Side-chain replacements in a minibinder against a putative pre-16S rRNA nuclease

The target is a putative pre-16S rRNA nuclease from Actinomycetota: MRSLGIDLGSKRVGVAMSDSSGTIASPLTVIVRGPNRAQDHKKIQQLIDEYEVDCVVVGMPISMSGKLGTAANSAQDEISEMRNTLTVPIYSYDERLTSKTANDSMIMANMKAQARRRIVDKIAAAVMLQGWLDHADRKKS

The starting design is a 67-residue, three-helix minibinder: RRRVRKMFRKLLEMLRVFLAGNGMSEESIEEFVERFRRYEDASDEELILLIEYLFYLFVKIIERAQQ

The site has two adjoining parts. One is a stretch of target strand and loop from Asp19 to Pro27, which presents the nonpolar Ile24 and meets much of the binder's second helix. The other is a helical surface lying against the binder's third helix. There the target's Ile107, Met111, Ile119, Ile123 and Val127 form a hydrophobic patch bordered by polar and charged residues, including Asn103, Asp104, Arg117, Gln130 and Asp134.

All structures and all effects on binding are computed, and none is measured. Each step makes one replacement in the parent sequence, meaning the best design so far, and is judged against it.

The first step puts phenylalanine in place of Tyr56, on the binder's third helix. The tyrosine lies against target Asn103, Asp104, Ile107, Val127 and Gln130, and its backbone forms a hydrogen bond with Asn103. The replacement is predicted to be harmless, but it offers no gain and is not kept. Phenylalanine retains the backbone bond and most of the packing, which suggests that the hydroxyl contributes little.

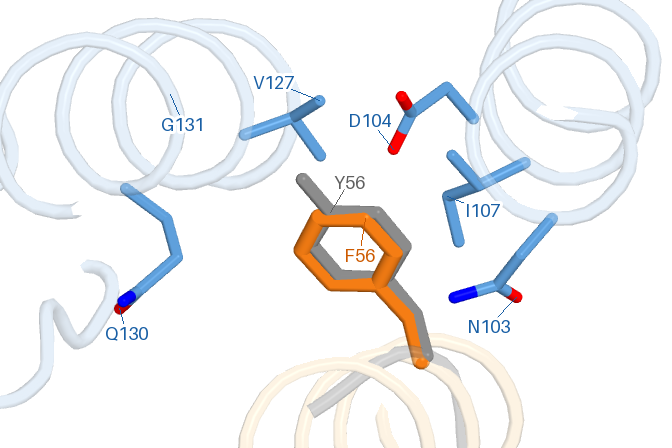
Phenylalanine (orange) in place of binder Tyr56 (gray), with target residues including Asn103, Asp104, Ile107, Val127 and Gln130 in blue. These views use one predicted model apiece and draw its polar contacts as dashes; a bond that most other predictions lack is treated as absent in the text.

Next comes alanine in place of Leu49, a third-helix residue that rests against target Met111 and Gln114. This is predicted to be harmful, and leucine stays. Alanine no longer reaches Met111 and only grazes target Gln114 and Ile123. A methyl group is probably too small to cover the surface that leucine buries.

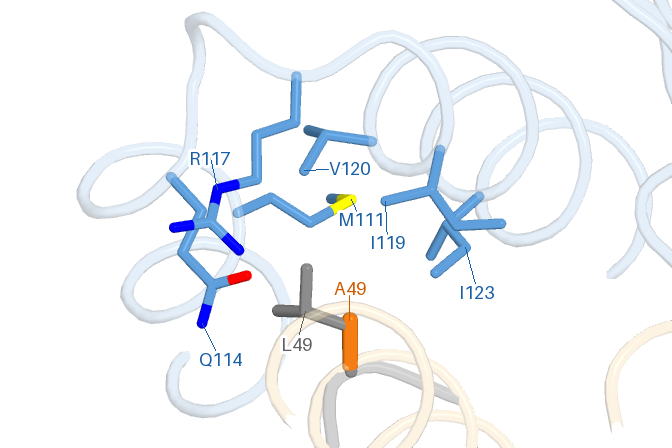
Alanine in place of binder Leu49, with target Met111, Gln114 and Ile123 among the residues shown.

A turn farther along the helix, aspartate is tried in place of Glu52, which touches target Asn110 and hydrogen-bonds to it. The change is predicted to be harmless, and the parent sequence stands. Aspartate still makes the hydrogen bond, so either length of acidic side chain appears to serve. Binder Leu49 loses its contact with target Met111 at no evident net cost.

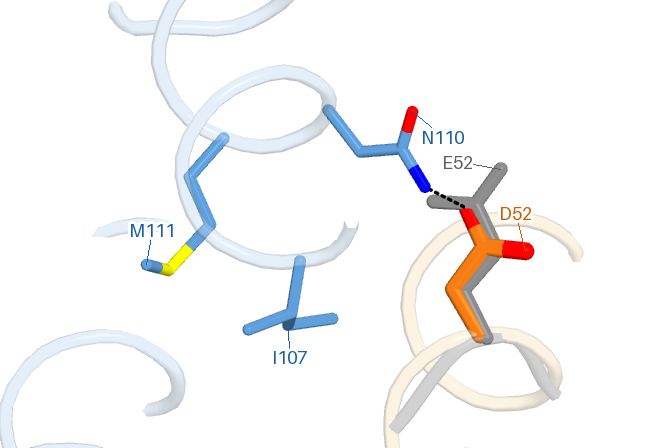
Aspartate in place of binder Glu52, beside target Ile107, Asn110 and Met111.

The following step puts valine in place of Glu63, which sits late in the third helix and only brushes target Thr101 and Asn103. The replacement is predicted to be harmful and is dropped. Valine has no lasting contact with the target, while binder Tyr53 gains one with target Ile107. These contacts do not explain the loss. One possibility is that valine, which branches close to the backbone, supports the helix less well than glutamate.

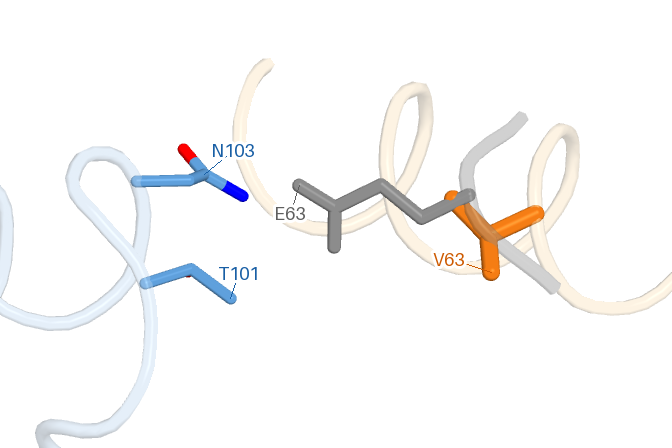
Valine in place of binder Glu63, near target Thr101 and Asn103.

Near the start of the same helix, arginine goes in place of Glu46, whose side chain lies against target Ile119. This is predicted to be very harmful, and the parent sequence is retained. The binder can no longer be placed reliably on the target, so there are no new contacts to interpret. A plausible cause is the reversal of charge close to the target's positive Arg117.

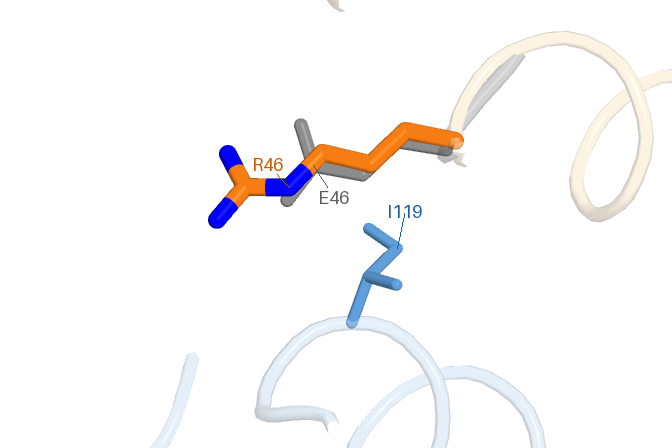
Arginine in place of binder Glu46, shown with target Ile119.

On the second helix, proline is tried in place of Tyr39, which touches target Ile119 and forms a hydrogen bond with target Lys122. The replacement is predicted to be harmless and is not carried forward. Proline makes no persistent target contact. Elsewhere, binder Glu31 gains a hydrogen bond to the backbone of target Ser20, and binder Arg35 loses one to target Ser26. The tyrosine's contacts seem dispensable or readily offset, and proline may be tolerated because the position is near the end of its helix.

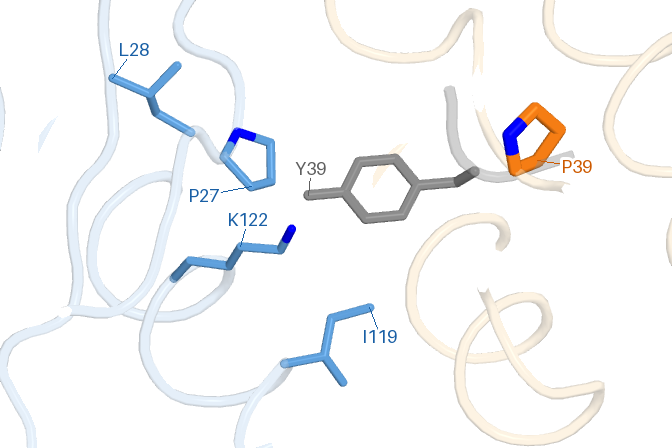
Proline in place of binder Tyr39, with target Pro27, Leu28, Ile119 and Lys122.

The next step puts aspartate in place of Glu46, the binder residue resting on target Ile119. This is predicted to be helpful, and the variant becomes the parent sequence. Aspartate keeps the Ile119 contact and adds a salt bridge to target Arg117, which also gains a hydrogen bond with binder Ser43. Farther away, binder Ser28 bonds to target Ser20, and binder Tyr56 loses its packing against target Asn103. The shorter side chain probably holds the negative charge where Arg117 can pair with it, a reading that also fits the poor result with arginine.

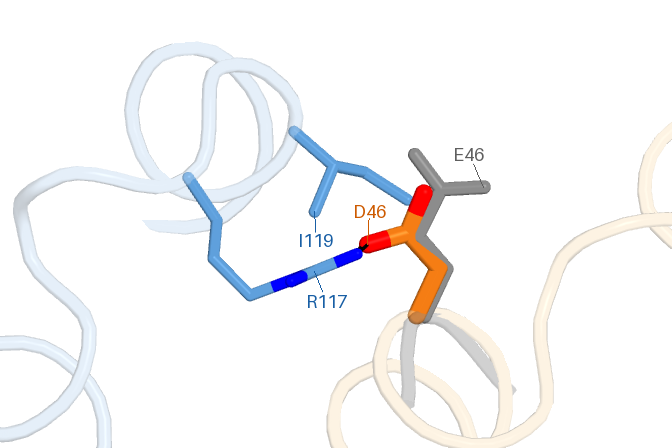
Aspartate in place of binder Glu46, beside target Arg117 and Ile119.

With Asp46 now present, valine is put in place of Asn22, a first-helix residue that has no regular contact with the target. The change is predicted to be harmless, and asparagine remains. Valine also stays clear of the target, so its nonpolar surface presumably has nothing there to bury.

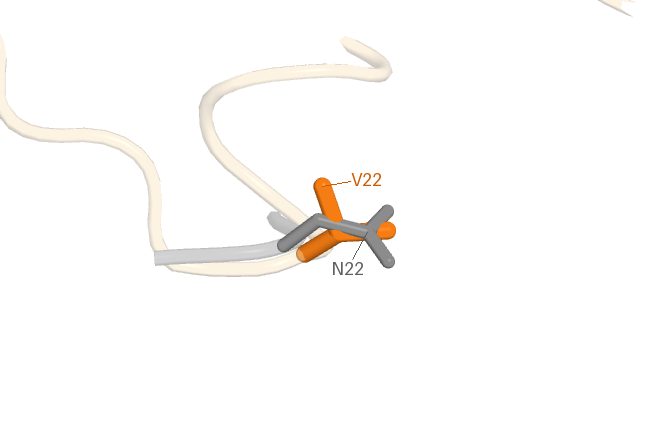
Valine in place of binder Asn22, with no target residue close enough to draw.

Also on the first helix, phenylalanine goes in place of Leu15, which likewise makes no sustained target contact. The replacement is predicted to be helpful, and Phe15 joins Asp46 in the parent sequence. The new ring does not engage the target either, and the hydrogen bond between binder Ser28 and target Ser20 disappears. The contacts leave the gain unexplained, although a larger side chain might alter how the binder's own helices fit together.

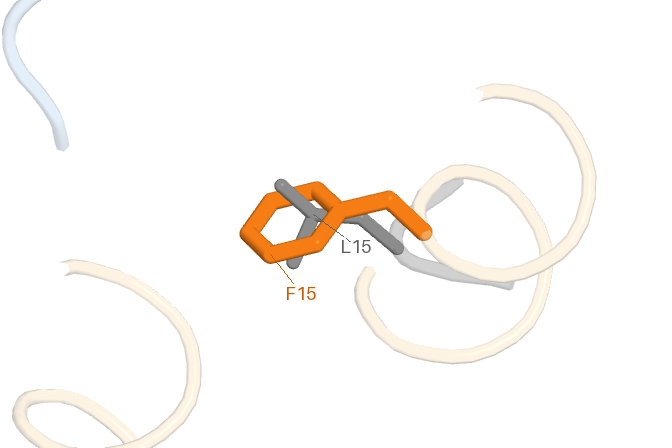
Phenylalanine in place of binder Leu15, with no target residue near enough to appear.

Arginine is then tried in place of Glu27, a second-helix residue with no stable partner on the target. This is predicted to be harmless and is not adopted. Arginine finds no partner either. The same charge reversal is costly at binder position 46, which suggests that local surroundings matter more than the binder's net charge.

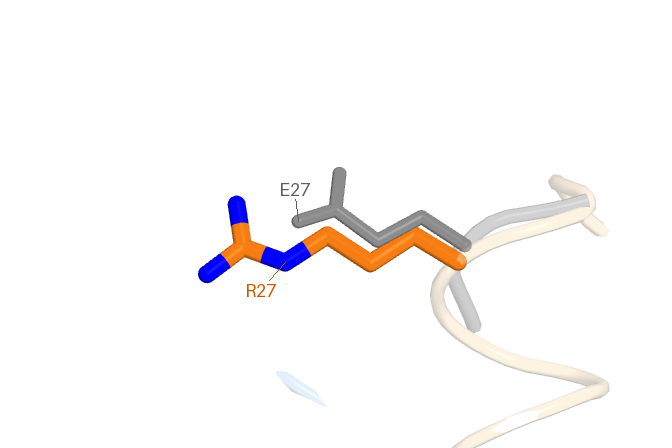
Arginine in place of binder Glu27, with no target residue within drawing range.

Back on the third helix, the next step puts arginine in place of Lys60, which forms a salt bridge with target Asp104. The replacement is predicted to be harmless, and lysine stays. Arginine bridges to both Asp104 and Asp134 of the target, while binder Tyr56 gains a hydrogen bond to Asp104 and loses contact with target Gln130. Either positive side chain seems to suit this acidic edge, where an added salt bridge may do little more than repay the cost of displacing water.

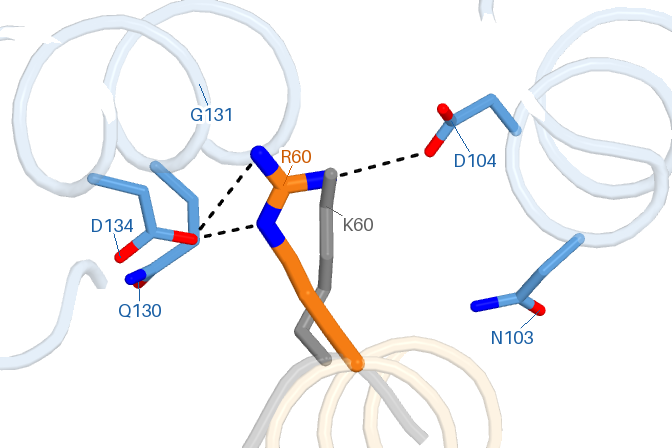
Arginine in place of binder Lys60, with target residues including Asp104, Gln130 and Asp134.

Methionine is next put in place of Asp46, which pairs with target Arg117 and lies against target Ile119. The change is predicted to be very harmful, so aspartate is retained. Methionine still touches Ile119, but the salt bridge is gone, as is the hydrogen bond from binder Ser43 to Arg117. Binder Glu45 forms its own bridge to that arginine without rescuing the design. Taken together, the variants at position 46 point to a need for a well-placed negative charge, which nonpolar contact cannot supply.

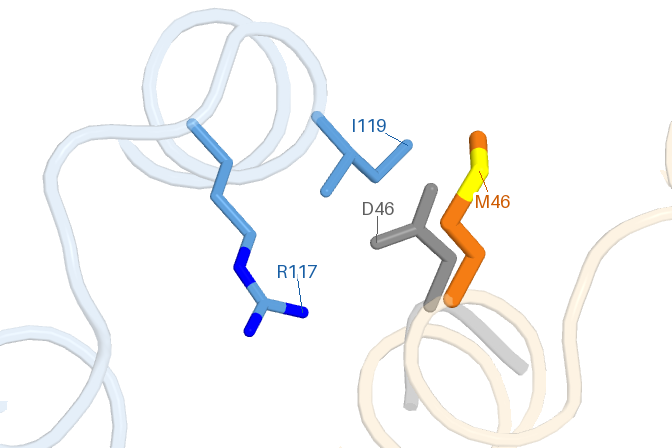
Methionine in place of binder Asp46, beside target Arg117 and Ile119.

On the second helix, valine goes in place of Phe32, whose ring rests on target Ile24 and Ser26. This is predicted to be helpful, and the parent sequence now carries Phe15, Val32 and Asp46. Valine touches target Asp19 and Ile24, while the neighboring binder Glu31 settles against Asp19 and hydrogen-bonds to both the backbone and the side chain of target Ser20. In exchange, binder Ser28 lets go of Asp19, and binder Arg35 loses its bond to Ser26. The smaller side chain may let the helix sit more comfortably against the target loop.

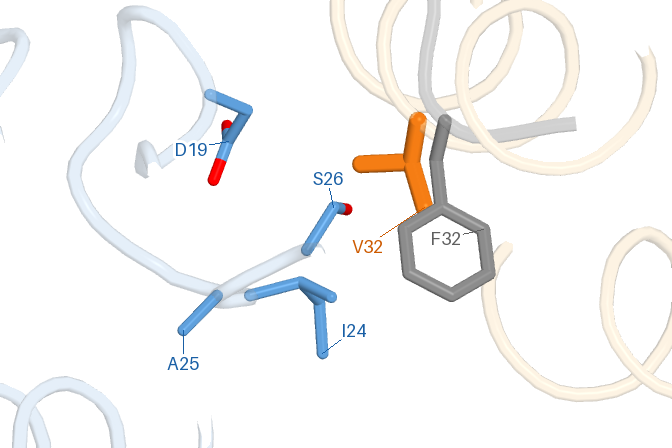
Valine in place of binder Phe32, with target Asp19, Ile24, Ala25 and Ser26.

Phenylalanine in place of Tyr56 is then tried in this new background. Here the tyrosine touches target Asn103, Ile107, Val127 and Gln130, bonds through its backbone to Asn103, and also hydrogen-bonds to target Asp104. The replacement is again predicted to be harmless and is not kept. Phenylalanine preserves all of these contacts except the bond to Asp104, further suggesting that the ring matters more than the hydroxyl.

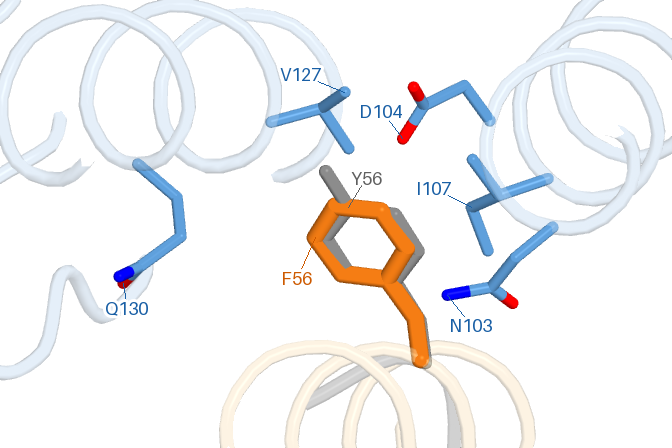
Phenylalanine in place of binder Tyr56, among target Asn103, Asp104, Ile107, Val127 and Gln130.

Another step puts lysine in place of Arg38, a second-helix residue that does not consistently meet the target. The exchange is predicted to be harmless, leaving the parent sequence as it is. Lysine keeps the positive charge and also remains out of contact, which probably accounts for the lack of effect.

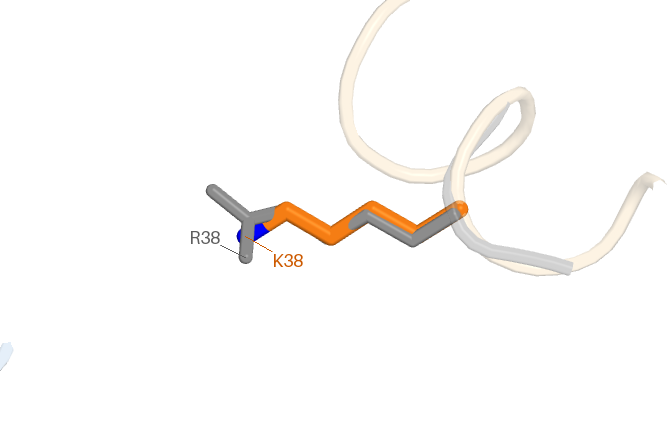
Lysine in place of binder Arg38, with no target residue close enough to show.

Valine is then put in place of Tyr56, whose ring spans target Asn103, Ile107, Val127 and Gln130 and which forms hydrogen bonds with target Asn103 and Asp104. This is predicted to be harmful, and tyrosine stays. Valine reaches only Asn103 and Ile107 and makes neither bond. New contacts elsewhere, such as binder Lys60 against Gln130, do not make up the difference. Since phenylalanine is tolerated, the likely loss is the reach and broad surface of the ring, though valine's poorer fit to a helix may contribute.

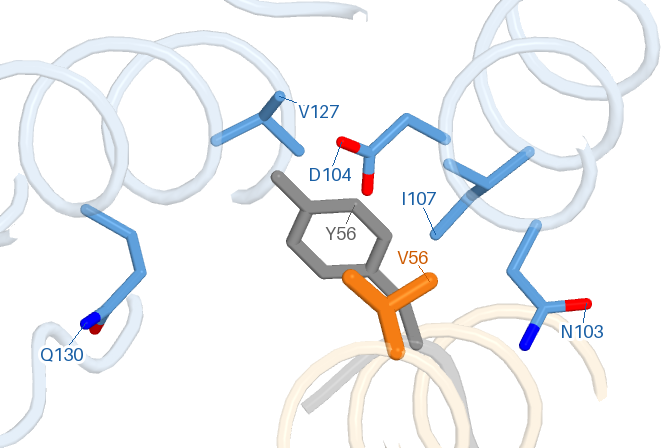
Valine in place of binder Tyr56, among target Asn103, Asp104, Ile107, Val127 and Gln130.

The next replacement is phenylalanine in place of Tyr39. In the current parent sequence, this tyrosine lies against target Ile119 and Lys122, with hydrogen bonds to Lys122 and to the backbone of target Pro27 and Leu28. The change is predicted to be harmless and is not adopted. Phenylalanine touches Pro27, Ile119 and Lys122 without any of those bonds. As the earlier proline also suggests, a residue can look well connected and still contribute little to predicted binding.

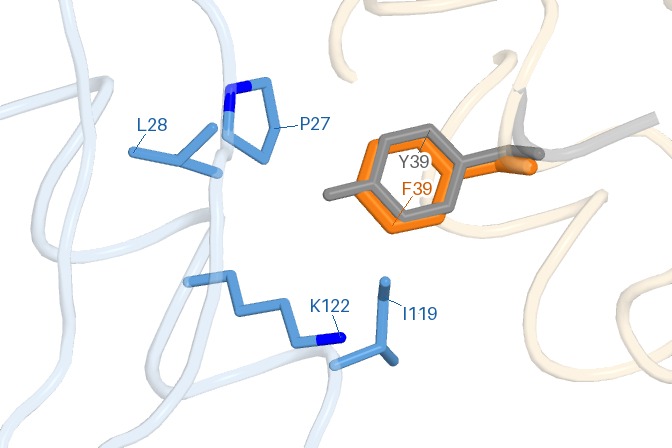
Phenylalanine in place of binder Tyr39, with target Pro27, Leu28, Ile119 and Lys122.

On the first helix, tyrosine goes in place of Leu19, which leans on target Ile24. The replacement is predicted to be very harmful, and leucine is retained. Tyrosine still touches Ile24, but the arrangement around it changes: binder Phe15 comes into contact with Ile24, binder Ile61 loses it, and binder Met24 and Ser28 engage target Asp19. The contacts alone do not account for so large a loss. The bulkier, more polar side chain may disturb a closely fitted nonpolar cluster.

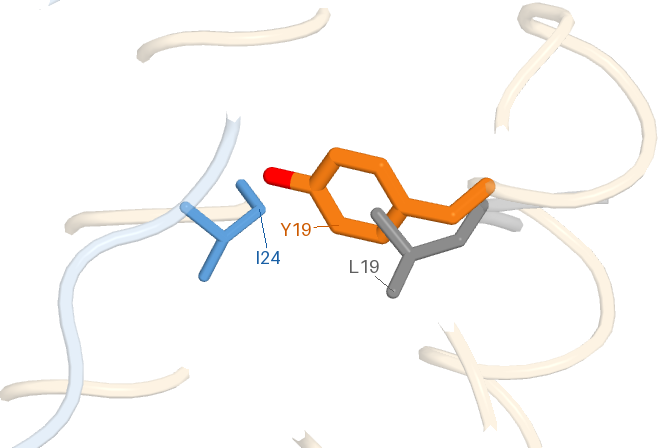
Tyrosine in place of binder Leu19, beside target Ile24.

In the loop after the first helix, tyrosine is tried in place of Met24, which touches target Thr23 and Ile24. This is predicted to be harmless, and the parent sequence is unchanged. Tyrosine keeps both contacts, and binder Ser28 and Arg35 gain hydrogen bonds to the target. Binder Ile61 again loses Ile24, so that loss alone is unlikely to explain the result at binder position 19. A loop may simply have more room for a ring than a packed helix does.

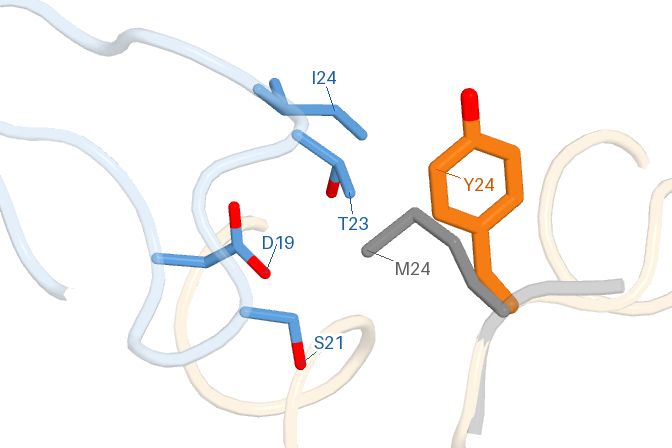
Tyrosine in place of binder Met24, with target Asp19, Ser21, Thr23 and Ile24.

The best design has phenylalanine in place of Leu15, valine in place of Phe32 and aspartate in place of Glu46. It is predicted to be a large improvement on the starting design, and its interface is modelled with confidence.

Its sequence is: RRRVRKMFRKLLEMFRVFLAGNGMSEESIEEVVERFRRYEDASDEDLILLIEYLFYLFVKIIERAQQ

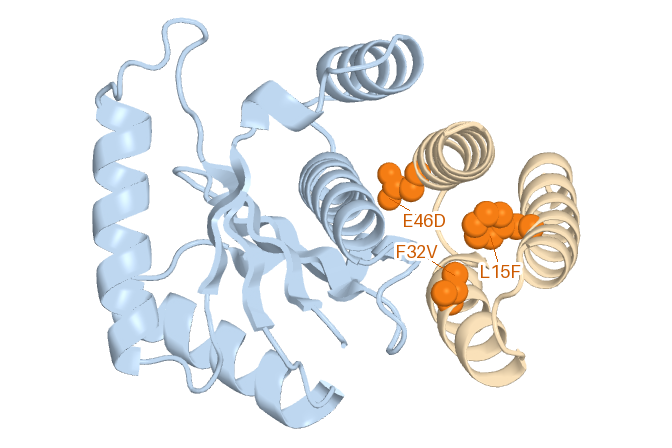
The whole final complex, with the target in pale blue, the binder in pale orange and the side chains that differ from the start as orange spheres.

Against this target, the predictions favor a binder whose third helix covers the hydrophobic patch and meets the charges at its edges. The clearest preference is at binder position 46, for an aspartate that pairs with target Arg117. Glutamate does less well there, and arginine and methionine are strongly disfavored. Binder position 49 favors the bulk of leucine over alanine, and position 56 favors an aromatic ring, tyrosine or phenylalanine, over valine. Binder Leu50 and Tyr53 also cover the patch, although no step tests them. At the edges, either acidic residue serves at binder position 52, and either lysine or arginine at 60.

Around target Ile24, the predictions favor nonpolar side chains of moderate size on the binder's helices: valine over phenylalanine at position 32, and leucine at 19, where tyrosine is to be avoided. Binder positions 24 and 39 are more forgiving. Two further preferences, for phenylalanine at binder position 15 and glutamate over valine at 63, involve little or no target contact and may reflect the binder's own structure. Overall, the predictions favor a well-placed charge and side chains sized to their surroundings over simply adding hydrogen bonds or salt bridges.